Target, an AA1-like domain-containing protein from Aspergillus: MQLTTTLFGLALSTLSLTSASPISYPSRRDSAALTWHVSNFTTGCSPGGCIYNFNILGVATKNTPGFNTTCSGTTTDSSSDDLVSCQNPLIKSRVKAEPYPLWNVRAEHEWILPGDAEFFAFGETNVTSSTPRFTIPVTEEYGVA

Starting minibinder, 63 residues: MSLEEKDKYFTFKAKNRGSTLGIIMIFEKAIEILEENKDSPVELSVYIDKDGDLHIDIKVRRR

In the starting complex, the binder's first strand paired with the target's C-terminal strand, from Thr139 to Ala145. The binder's second helix covered a largely hydrophobic target surface around Leu113, Pro114 and Phe119 and reached the polar Thr61–Thr64 loop, while its first helix lay near target Glu124. All structures and binding effects were computed, and experiments might show otherwise.

Variant E32D/E36K gave predicted affinity on a par with the start, which remained the working design. In the second helix, binder Glu32 had hydrogen-bonded to target Thr61 and Asn63, whereas the shorter aspartate only grazed that loop. Binder position 36 stayed peripheral with either charge.

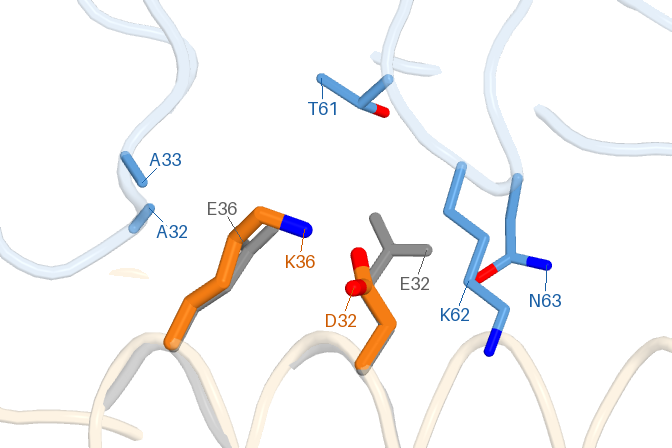
E32D/E36K near target Thr61, Lys62 and Asn63, with old side chains gray, new ones orange and target residues blue. The close-ups each come from a single predicted structure, whose polar contacts are dashed; the text follows the consensus of the predictions, so the two can differ.

Predicted binding was preserved under L21D, which was not kept. Binder Leu21, in the second helix, had rested against target Pro114 and Gly115, and aspartate largely gave up that contact. This suggested that the packing there contributed little.

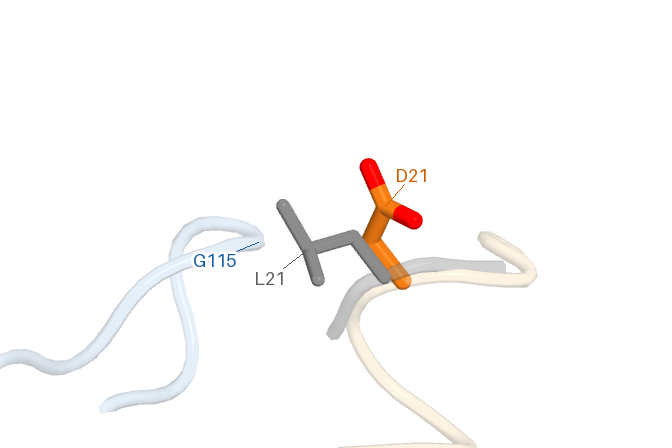
L21D beside target Gly115.

L3I/K15R probably made no real difference to modelled affinity and was set aside. In the first helix, binder Leu3 had contacted target Glu124, Thr125 and Asn126, but isoleucine reached only Glu124. Binder Arg15 kept the strand's hydrogen bonds to target Gly143 and Ala145, which were made by the backbone.

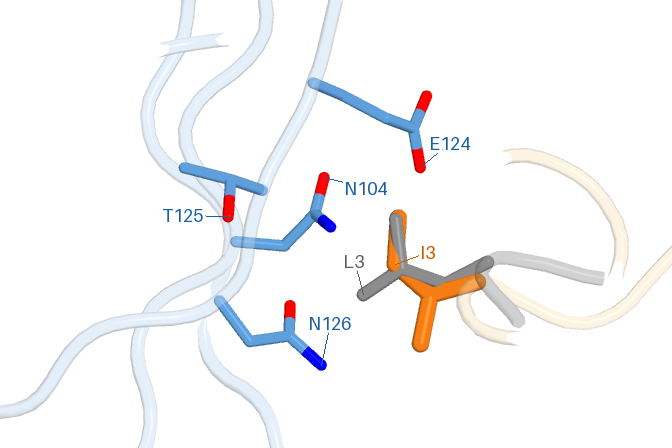
L3I with target Glu124, Thr125 and Asn126.

K6T/K15Q left the predicted strength of the interface intact and was not adopted. Binder Lys6 had formed a salt bridge with target Glu124 and touched Thr139, but also lay near the like-charged Arg106. Threonine made no lasting contact in the shifted pose, so lost attraction and relieved repulsion may have offset each other. Binder Gln15 maintained the backbone pairing.

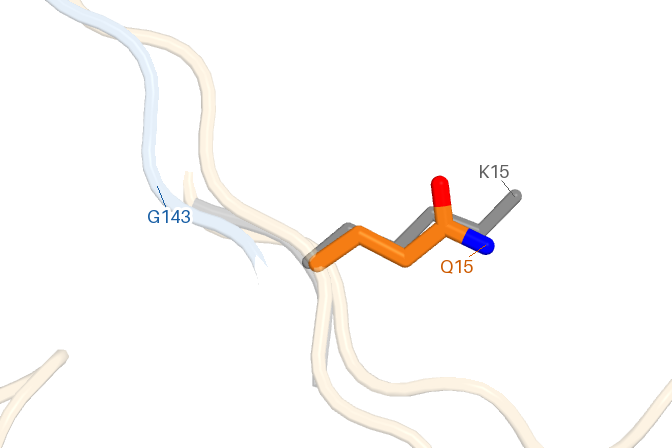
K15Q beside target Gly143.

Variant F10Y/F12V yielded similar predicted affinity, and the working design stood. Binder Phe10 had lain against target Val138, Thr139 and Glu141, of which tyrosine retained only Glu141. The small valine lost most of binder Phe12's packing with target Phe119 and Glu141. The pose shifted and binder Tyr9 formed backbone bonds to the target strand, possibly compensating.

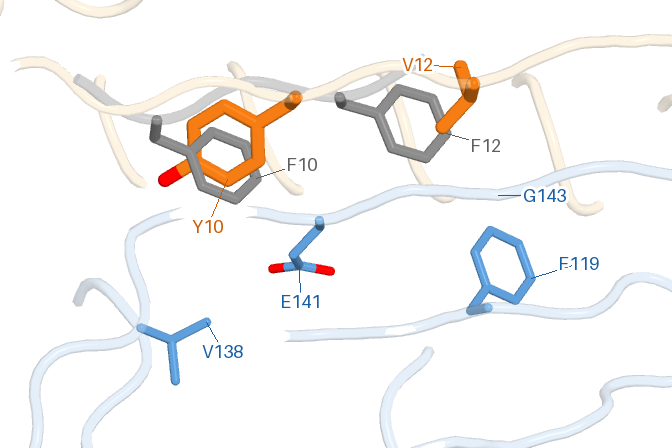
F10Y/F12V with target Phe119, Val138, Glu141 and Gly143.

Computed binding held steady under K6E/A14L, and neither change was retained. Binder Glu6 lost the lysine's salt bridge to target Glu124, and binder Leu14 lost the alanine's contact with target Gly143. The binder moved, its Glu32 gaining hydrogen bonds to target Lys62 and Thr64. The salt bridge again appeared dispensable.

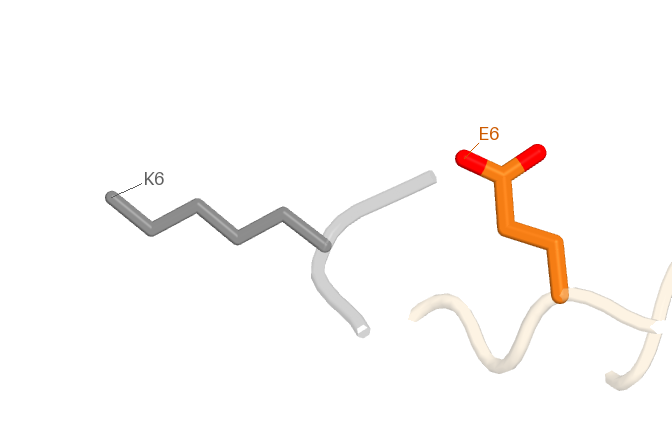
K6E, with no target residue close enough to be drawn.

I26L/K29W was predicted to cause a large loss in affinity and was discarded. In the second helix, binder Ile26 had fitted against target Phe119 and Gly143 through Ala145, whereas leucine met only Ala145. Binder Trp29 packed broadly and hydrogen-bonded to target Glu141, but lacked the lysine's salt bridge to that residue and its hydrogen bond to target Thr64. The pose also shifted. Poorer packing, lost charge pairing or the indole's bulk could each have been responsible.

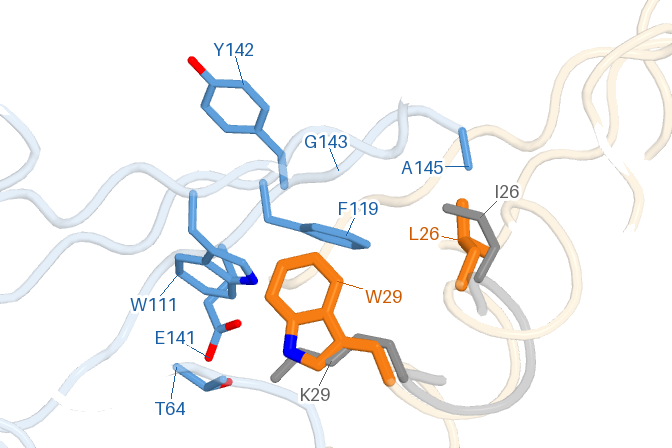
I26L/K29W with target Thr64, Trp111, Phe119, Glu141 and Ala145.

E32T strengthened the modelled interface and entered the working design. Binder Thr32 kept a hydrogen bond to target Asn63 but gave up the glutamate's bonds to target Thr61 and the Asn63 backbone. The pose shifted, and the contacts did not explain the gain.

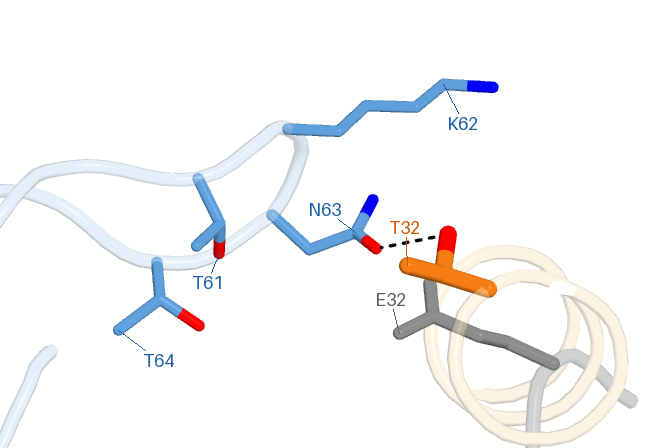
E32T beside target Thr61, Lys62, Asn63 and Thr64.

Variant G18V/G22F matched the new working design in predicted affinity and was not carried forward. Binder Phe22 packed against target Leu113, Ala117 and Ala145, where glycine had made little contact, while binder Val18 lost the loop's backbone bond to target Ala145. The binder took a different pose, and the added hydrophobic bulk brought no net benefit.

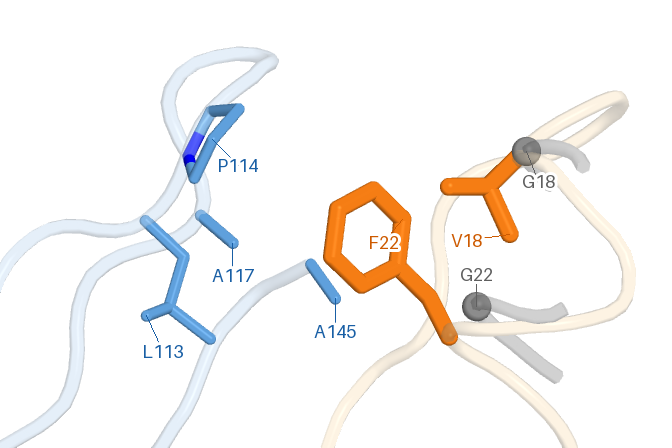
G18V/G22F with target Leu113, Pro114, Ala117 and Ala145.

Predicted binding improved under N16A/E28N, and both changes joined the working design. At the end of the first strand, binder Ala16 only brushed target Ala145, against which asparagine had packed. Binder position 28 scarcely reached target Asn63 before or after. The pose shifted, bringing binder Lys6 against target Thr139, but the contacts gave no clear reason for the gain, and neither change could be credited alone.

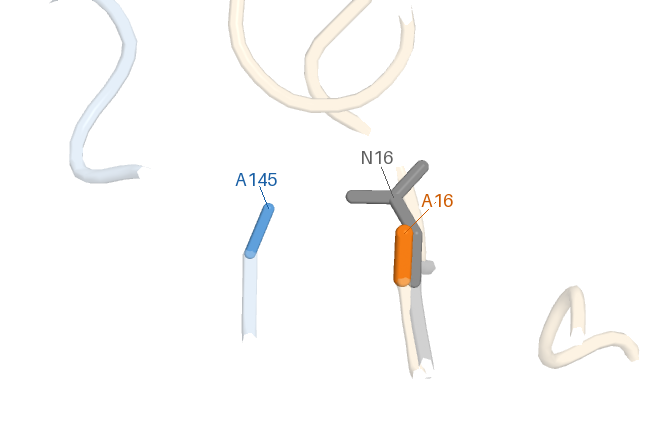
N16A beside target Ala145.

K29R/T32E gave a probable gain in computed affinity and became the working design. Binder Arg29 kept the lysine's hydrogen bond to target Thr64, salt bridge to Glu141 and contact with Phe119, and added packing against Asn63 and Glu141. The restored binder Glu32 bonded to target Thr61, Asn63 and the loop backbone, where threonine had bonded only to Asn63. Since replacing Glu32 had earlier helped, arginine's broad cationic group may have supplied the gain or worked jointly with glutamate, although it was not tested alone.

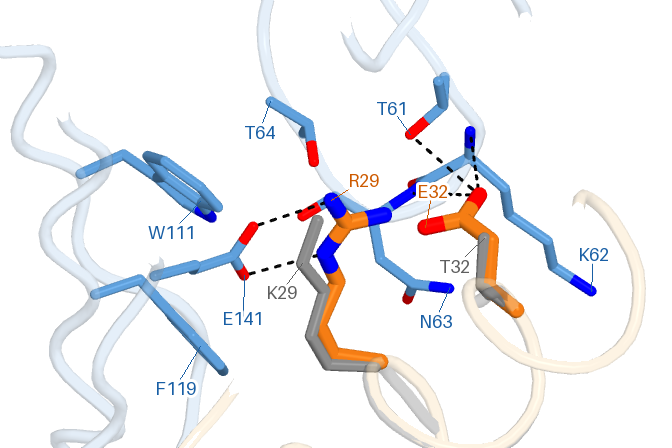
K29R/T32E with target Thr61, Asn63, Thr64, Phe119 and Glu141.

L3I/S45Q left the modelled interface about as strong and was not kept. Binder Ile3 lay against target Glu124 and Thr125, where leucine had met Glu124 and Asn126. Binder position 45, in the second strand, had no persistent target contact as serine or glutamine.

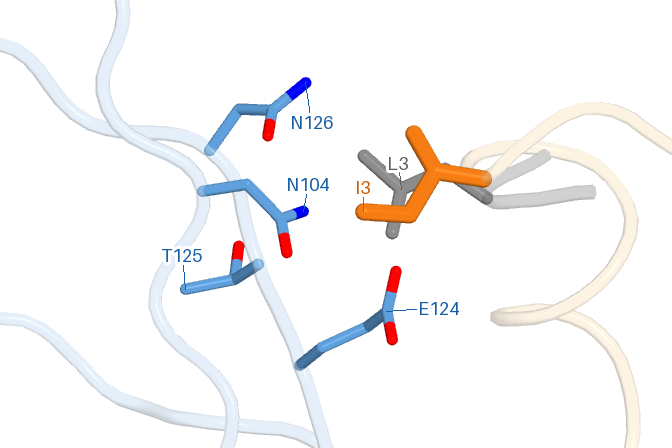
L3I near target Asn104, Glu124, Thr125 and Asn126.

Variant K15V showed parity in predicted affinity and was set aside. Binder Val15 made the same backbone bonds to target Gly143 and Ala145 as lysine. Together with the arginine and glutamine variants, this suggested that the side chain mattered little here.

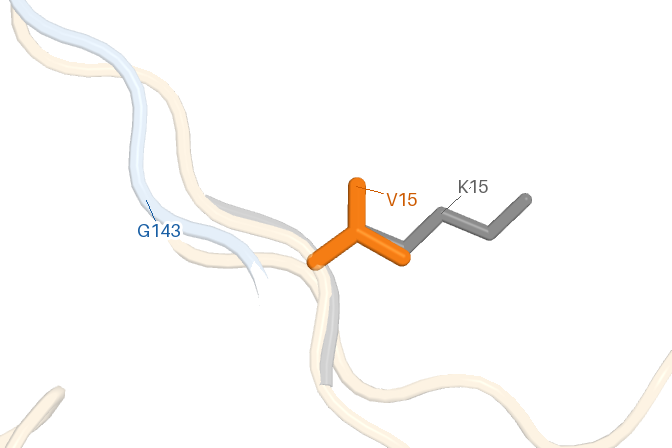
K15V beside target Gly143.

Binding was expected to be preserved under A14G/V42L, and the working design was unchanged. Without its methyl group, binder residue 14 only skimmed target Gly143, against which it had packed. Binder position 42, in the second strand, made no stable target contact as valine or leucine.

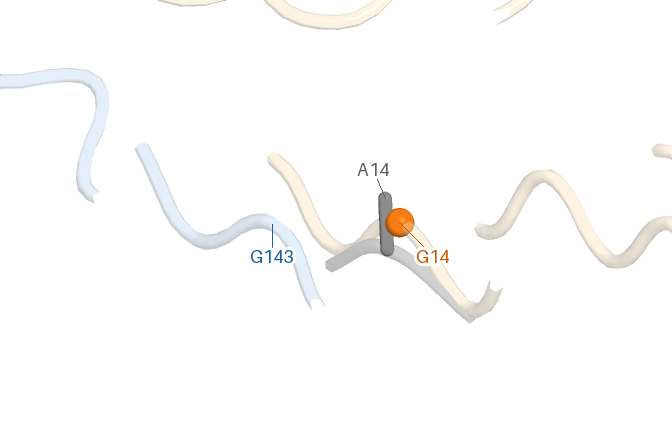
A14G beside target Gly143.

R63Q probably had no real effect on predicted affinity and was not adopted. The binder's terminal Arg63 had made only glancing contact with target Arg28, Arg29 and Asp30, so there was presumably little to lose when glutamine failed to engage them.

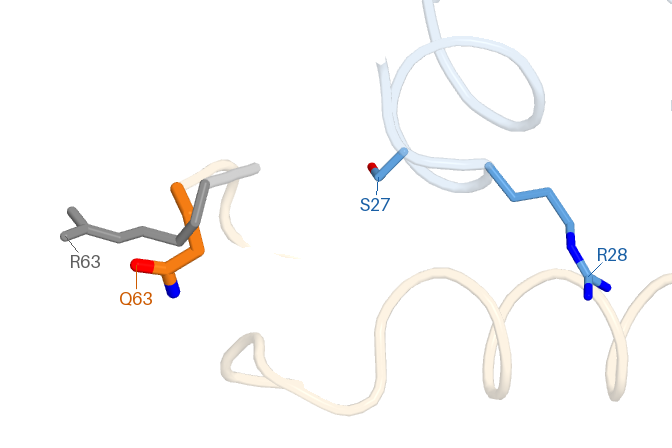
R63Q near target Ser27 and Arg28.

L21E left the computed strength of the interface intact and was not retained. Binder Glu21 rested against target Pro114 and Gly115 as leucine had, perhaps through its methylene groups. As with aspartate, a negative charge appeared tolerable here.

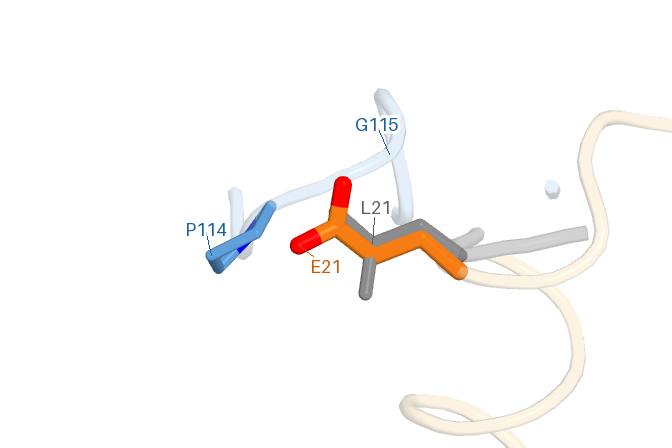
L21E with target Pro114 and Gly115.

Variant L3E/V42L was level with the working design in predicted affinity and did not replace it. Binder Glu3 lost the leucine's packing against target Glu124 and Asn126 and placed a like charge near Glu124, while binder Leu42 again stayed off the interface. Tolerance of this mismatch suggested that the first helix contributed little.

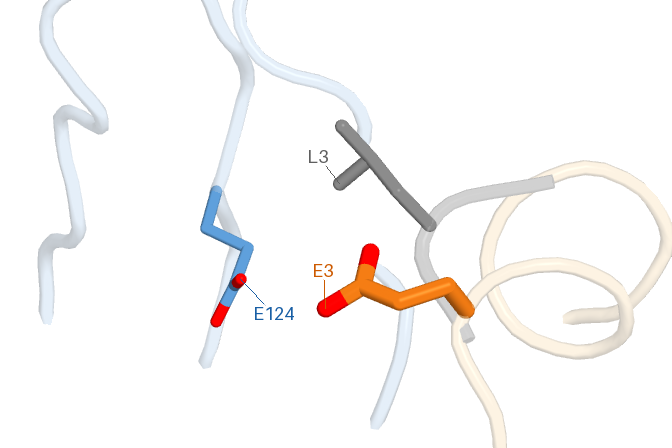
L3E beside target Glu124.

Predicted binding was severely impaired under A16L/V42E, which was discarded. In the working design, binder Ala16 had settled against target Ala145, but the larger leucine hardly touched it, and the pose shifted. Binder Glu42, like valine, made no steady target contact. Leucine may have fitted poorly at the strand's end, or a charge at position 42 may have disturbed the binder's own fold; the variant did not separate these possibilities.

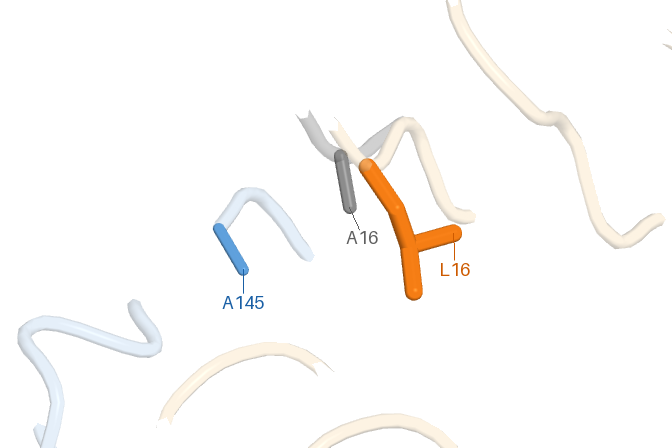
A16L beside target Ala145.

The best design overall carried N16A/E28N/K29R, with binder position 32 back at glutamate, and was predicted to bind far better than the start, with a confidently modelled interface. Its sequence was: MSLEEKDKYFTFKAKARGSTLGIIMIFNRAIEILEENKDSPVELSVYIDKDGDLHIDIKVRRR

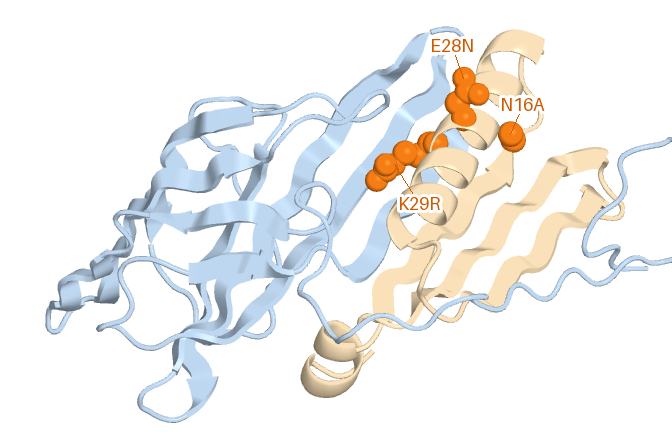
The final complex, with the target pale blue, the binder pale orange and side chains that differ from the start as orange spheres.

Overall, the predictions favored a binder strand whose backbone, at positions 11, 13 and 15, paired with target Thr139 through Ala145, alongside a helix laying hydrophobic Met25 and Ile26 over the target surface around Leu113 and Phe119. They favored a long cationic side chain at binder position 29, arginine in the best design, between target Glu141 and Thr64. Binder position 32 suited a hydrogen-bonding partner for target Asn63: threonine alongside Lys29, or glutamate alongside Arg29. A small Ala16 and a neutral Asn28 in the binder were favored as a pair.

Binder positions 3, 6, 14, 15, 21 and 63 tolerated the changes tried, and even the aromatic pair at 10 and 12 could be altered, with a shift in pose. The combinations the predictions argued against were leucine at 26 with tryptophan at 29, and leucine at 16 with glutamate at 42.